# Binder substitutions against ribonuclease VapC

The target is the bacterial ribonuclease VapC: MKDSDKVLVDTSAWIEFFRKKAPYHKAVLELIDSTRICCTGIVLAGLIQGAKSQQEVDVLKEFLQVFDFLPDSTELWEKAGELSRVLRQKGKTIGLSYCYISVVVHANNVQLLTLDKHFEIIGKEIELNLYSFT

The starting minibinder is: DMSVLRRLKNIVEEIEEDDEELFDETFEEIEKAIDELQEEGIEEITDEDYRRLRRIVQKFMDREISISTFKKEFLTFLLALRLFIFYSNENN

The predicted pose of the binder on its target:
Amino acid sequence: MKDSDKVLVDTSAWIEFFRKKAPYHKAVLELIDSTRICCTGIVLAGLIQGAKSQQEVDVLKEFLQVFDFLPDSTELWEKAGELSRVLRQKGKTIGLSYCYISVVVHANNVQLLTLDKHFEIIGKEIELNLYSFT
Amino acid sequence: DMSVLRRLKNIVEEIEEDDEELFDETFEEIEKAIDELQEEGIEEITDEDYRRLRRIVQKFMDREISISTFKKEFLTFLLALRLFIFYSNENN
């Protein structure tokens, strides 16, 4: 399904945006202007994990107030575990968080904006709509 | 200084979404706070960033967006500005 125009911005892309790095800075600004951003708890957790102060953590928590969060569920975590197991059986050791993000993106039919090449590997196992710069 | 950014956030958060009255004092307060922020010369916040803030205000004043949409867009971009400050220091 390609009906959704929403884009999940992962932790890596958020960091590039905050550091004003092209092409992610411009891309995320355009997504903000068009109200196309969605988020998930594991992405926010990744940002908080890297924060250097409580003040930064408190500001990051405001993501919950400004962005739509795609819902978490036990079923999505089960699918992430299955995906991780399949990838491991094919010799690919990819962290559970990448698998979870992938199943969330797939289930919600949204695009994923990321710098991480693990998602290209995952995309060979399940359909992922990776964001394309224009 | 983060205090003007927090004041802007608080002013906008407190706007009542079901109030149809235009509170001229509130929008004057927002514009004055944007001017104050720009006068502080925060390196991480560019002239284009200030133009984006003012454009969001103008869209509301021109009735292009609702009060609810204005609050969401303004608070979202204000959040980005606050995070630019944290992450720009890591590039030095």

All structures and binding changes described here come from a computational model that evaluates predicted interfaces, and none was measured.

1. Round 1 makes M2W and L83S in the starting design, our first template, and the variant ranks worse. Binder position 2 only grazes the target's Q55 with either side chain. L83, on the binder's fourth helix, lies against a hydrophobic patch formed by the target's F18, V59, L60 and F63, whereas serine reaches only F18. A polar hydroxyl probably suits this patch poorly, though the two substitutions are not separated.

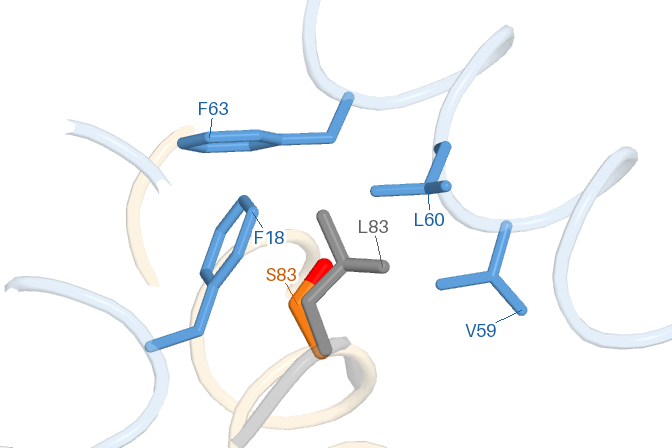
L83S beside the target's F18, V59, L60 and F63, with the old side chain gray, the new one orange and target residues blue. Here and below, any dashes link polar atoms that lie close in one sampled model; some don't hold up in repeat predictions, and the text doesn't count them.

2. M2F with F84L is predicted to diminish binding sharply. Position 2 gives up its faint touch on the target's Q55. Leucine at 84, in helix 4, meets the same target residues as phenylalanine: F17, F18, K20 and H25. The contacts therefore leave the drop unexplained, although a flat ring may fit these largely aromatic neighbours more closely.

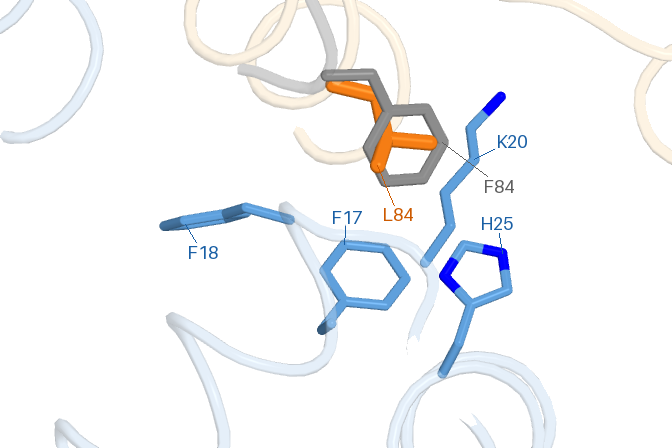
F84L with the target's F17, F18, K20 and H25.

3. With R52V, L83P and E90L, the modelled interface deteriorates severely, and the binder cannot be placed with confidence. In the template, R52 in helix 3 rests on the target's L29 and forms a salt bridge with D33, while E90 merely brushes the target's R19. Valine cannot make that bridge, and proline at 83 is likely to distort helix 4. Either could contribute.

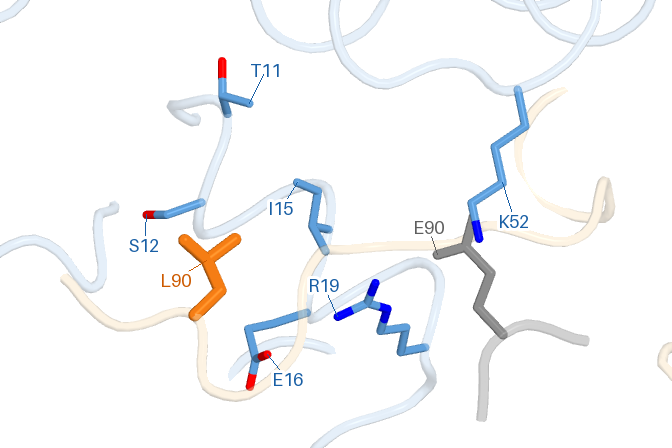
E90L, with the variant laid onto the template's pose, near the target's I15, E16, R19 and K52.

4. R55K leaves the ranking essentially unchanged. This helix 3 arginine hardly reaches the target's D33, and lysine makes no lasting contact. Keeping the charge at a peripheral position seems to matter little, and the template stays.

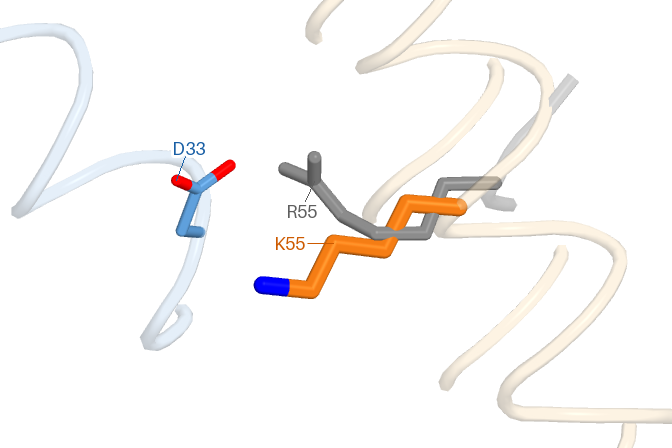
R55K near the target's D33.

5. The combination of M2D, F84L and E90D comes out far behind in the prediction. L84 again keeps its neighbours, and position 2 again leaves the target. D90 sits near the target's E56, pairing two negative charges, and the binder's D49 loses its salt bridge to the target's K20. Both variants containing F84L fall heavily, which casts suspicion on it without isolating it.

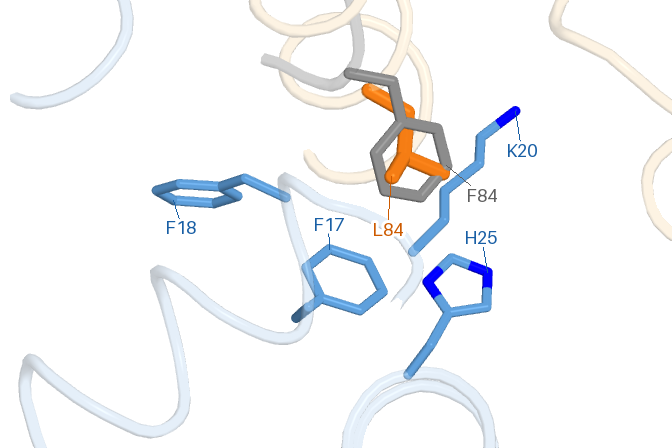
F84L among the target's F17, F18, K20 and H25.

6. Together, R52M, L83A and F86Y rank much worse. M52 still lies against the target's L29 and D33 but cannot form a salt bridge, although the binder's K59 picks one up. A83 reaches only the target's F18. Tyrosine at 86, in helix 4, keeps the target's Q55 and V59 but leaves E56, which also loses its hydrogen bond with the binder's Y87. The cost cannot be assigned to any one change.

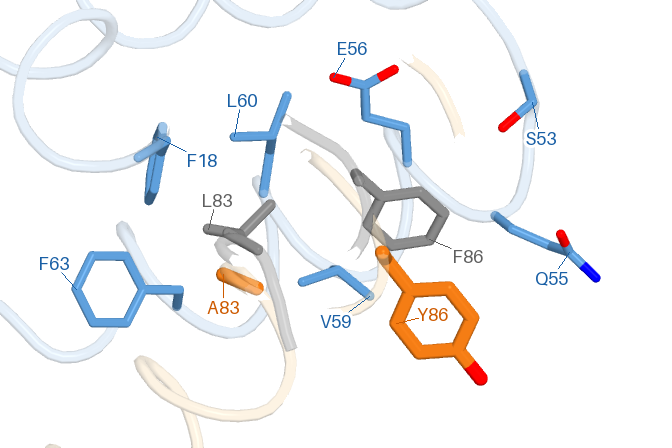
F86Y and L83A with the target's F18, Q55, E56, V59, L60 and F63.

7. F86K alone is expected to hurt a great deal. Phenylalanine covers the target's Q55, E56 and V59. Lysine loses Q55 and gains no salt bridge, despite touching the acidic E56. The likely lesson is that this site rewards nonpolar cover, and that a charge beside valine is costly without a partner.

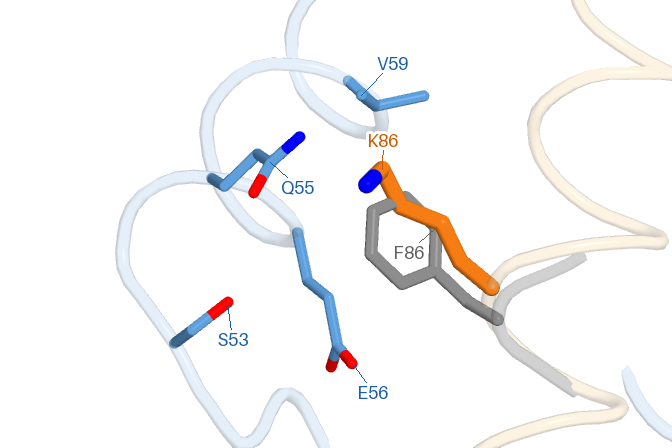
F86K beside the target's Q55, E56 and V59.

8. E44I, L83H and F86L together rank about level with the template, which stays. Loop residue 44 keeps its backbone hydrogen bond to the target's K20 and adds packing there. H83 trades the target's F63 for E56, to which it forms a hydrogen bond, while L86 retains Q55 and V59. The binder's T76 loses the target's I32 and F67, so gains and losses may cancel.

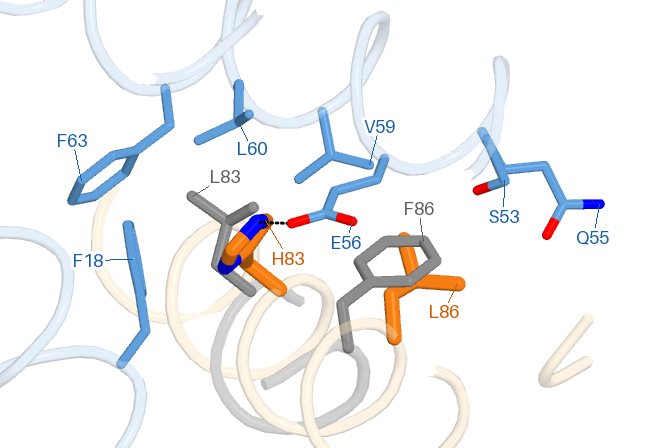
L83H and F86L with the target's F18, Q55, E56, V59, L60 and F63.

9. L83A on its own is predicted to boost binding, and it gives us a new template. The contacts do not explain this: alanine keeps only the target's F18, while the binder's T76 shifts from the target's I32 and F67 to F63. Perhaps leucine fits imperfectly, and a small, helix-favoring residue lets the helix settle. The drop in round 6 now points toward R52M, F86Y or the combination.

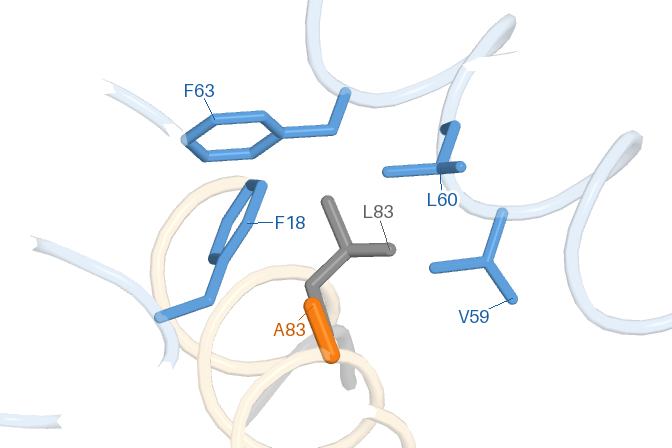
L83A facing the target's F18, V59, L60 and F63.

10. T76G plus A80G ranks far worse. In the template, these helix 4 residues lie against the target's F63 and F17, respectively, and the glycines scarcely touch the surface. The binder's F84 also loses the target's F17 and H25. Glycine removes packing atoms and tends to loosen helices, which may outweigh the new salt bridges from the binder's K9 and K72.

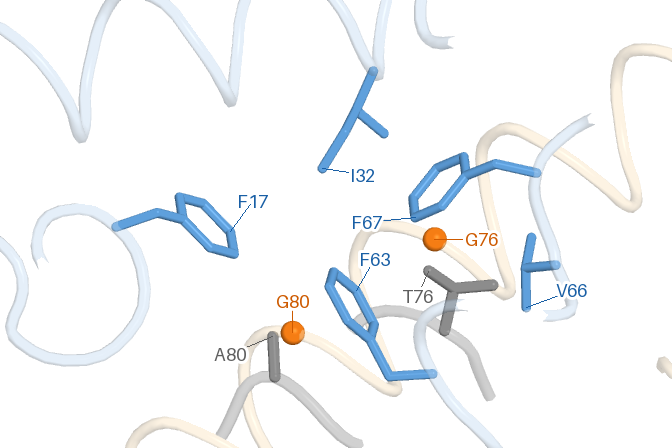
T76G and A80G near the target's F17, I32, F63, V66 and F67.

11. After K9R, A83M and E90R, the modelled interface improves, and all three pass into the template. R9, in helix 1, turns a glancing contact with the target's E62 into a salt bridge and adds a hydrogen bond to Q65. M83 extends beyond the target's F18 to E56, V59 and L60, perhaps because an unbranched chain adapts better than leucine. R90, in helix 4, bridges to the target's E56 and hydrogen-bonds to the G50 backbone, though it also lies against the like-charged K52. This round cannot divide the credit.

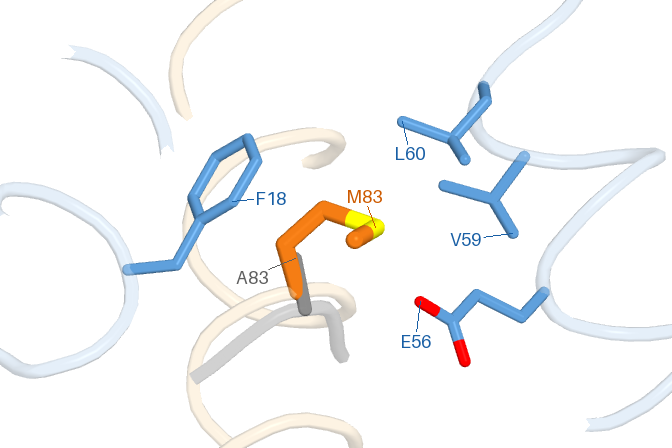
A83M with the target's F18, E56, V59 and L60.

12. R52K with M83S comes out behind in the prediction. Lysine preserves the salt bridge to the target's D33 but loses the packing on L29. Serine again touches only the target's F18. Alanine helped in the prediction with that same limited reach, so serine's polarity or weaker helix preference may matter alongside the lost packing.

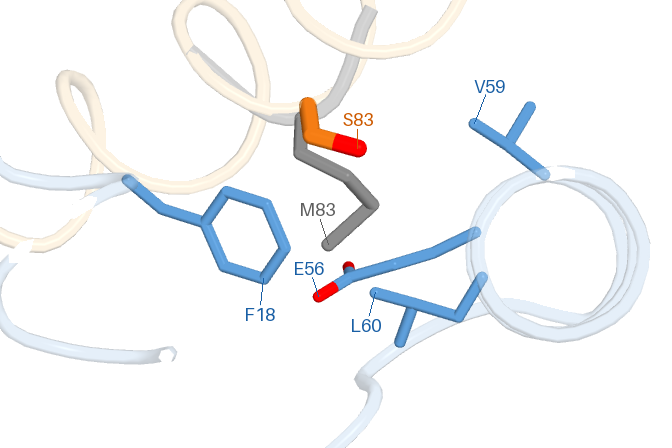
M83S facing the target's F18, E56, V59 and L60.

13. E73M, F77V and L79Y, all in helix 4, are expected to hurt substantially. M73 removes a negative charge near the target's D33 but makes little contact. V77 no longer reaches the target's L29, and Y79 keeps E62 and F63 while losing V59. The lost hydrophobic packing plausibly outweighs any relief from repulsion.

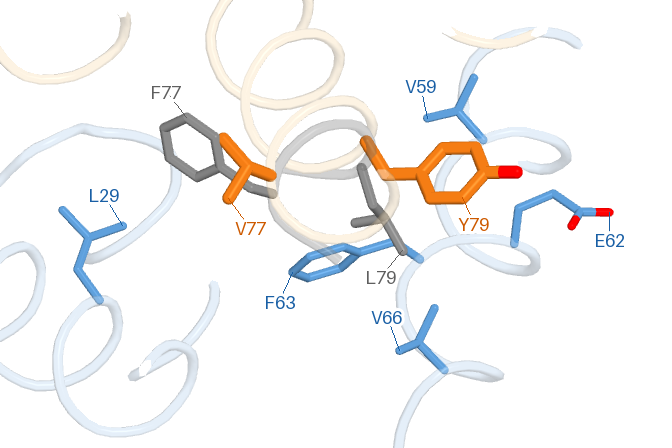
L79Y and F77V with the target's L29, V59, E62, F63 and V66.

14. R9H and R90E make no appreciable difference to the ranking, so the template keeps its arginines. H9 only skims the target's E62, and E90 has no stable target contact. Their salt bridges and hydrogen bonds disappear at little apparent cost, suggesting that M83 supplied much of the gain in round 11.

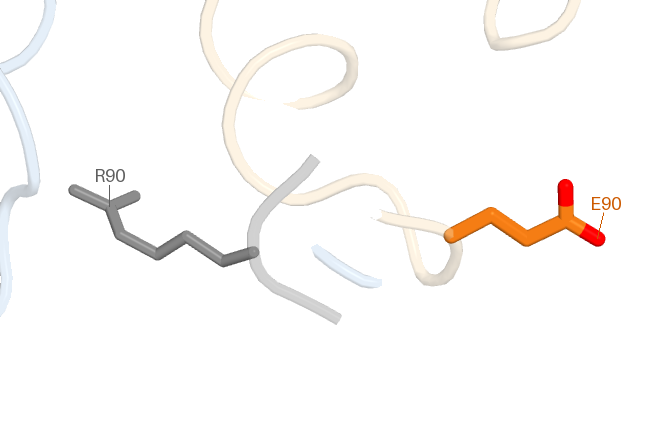
R90E, with the old binder laid onto the new pose and no target residue close enough to draw.

15. The variant with E73M and F86L ranks better and becomes the template. Methionine replaces a glutamate that probably repels the target's D33, and this time it settles against D33 and T35. L86 keeps a nonpolar side chain on the target's Q55 and E56, though it leaves V59. The binder's K72 also gains a salt bridge to the target's D68. Neither substitution is tested alone, but round 13's drop now looks more attributable to F77V or L79Y.

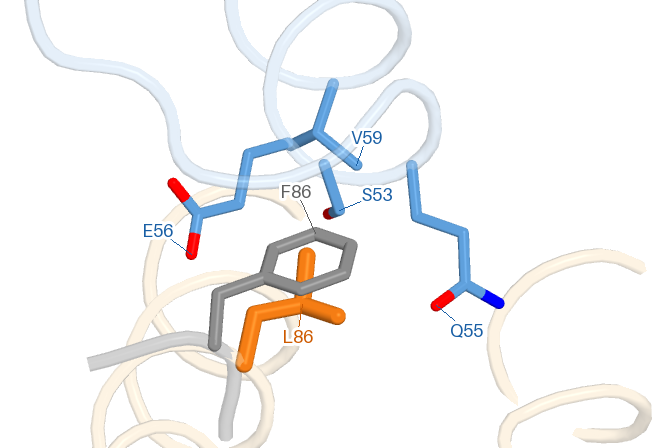
F86L beside the target's Q55, E56 and V59.

16. R82L with Y87R, both in helix 4, is predicted to diminish binding greatly. L82 stays on the target's V59 but forfeits the salt bridge to E62. R87 keeps the target's F18 and bridges to E56, yet loses tyrosine's packing on R19. The new charge pair apparently cannot make up for the lost ring, the lost bridge or both.

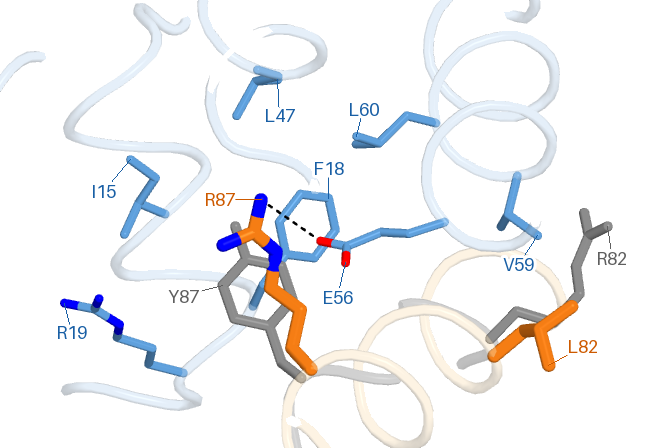
Y87R and R82L with the target's I15, F18, R19, E56, V59 and L60.

The best design is the template from round 15, carrying K9R, E73M, L83M, F86L and E90R. It ranks far better than the start and has a confidently predicted interface.

Its sequence is: DMSVLRRLRNIVEEIEEDDEELFDETFEEIEKAIDELQEEGIEEITDEDYRRLRRIVQKFMDREISISTFKKMFLTFLLALRMFILYSNRNN

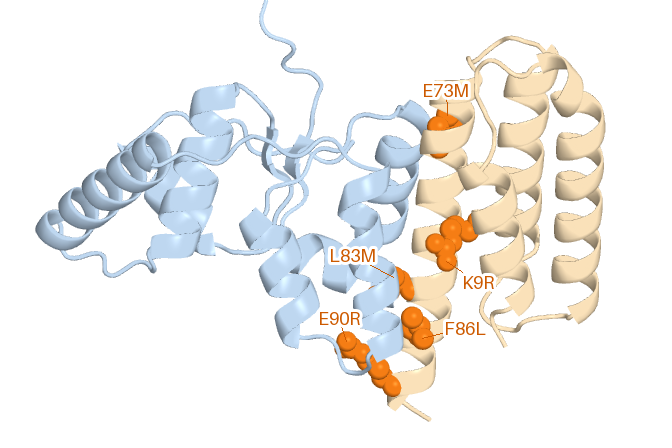
The final complex, with the target pale blue, the binder pale orange and the side chains that differ from the start as orange spheres.

Against VapC, the predictions favor an intact helix 4 presenting mostly nonpolar side chains to the target's F17, F18, L29, V59, L60 and F63. On the binder, they support keeping T76 and A80 for close packing, F77 and L79 for hydrophobic cover, and aromatic rings at 84 and 87, although this evidence comes from combined substitutions. Position 83 does best with methionine, but alanine outranks leucine, so fit seems to count for more than size. Position 86 suits leucine or phenylalanine.

Around this core, the predictions favor retaining the binder's R52 and R82 opposite the target's D33 and E62, with a neutral methionine at 73. The arginines at 9 and 90 appear dispensable. The clearest thing to avoid is lysine at 86. Designs with glycine at 76 and 80, or serine or proline at 83, also fare poorly in the model, and extra salt bridges do not reliably make up for lost packing.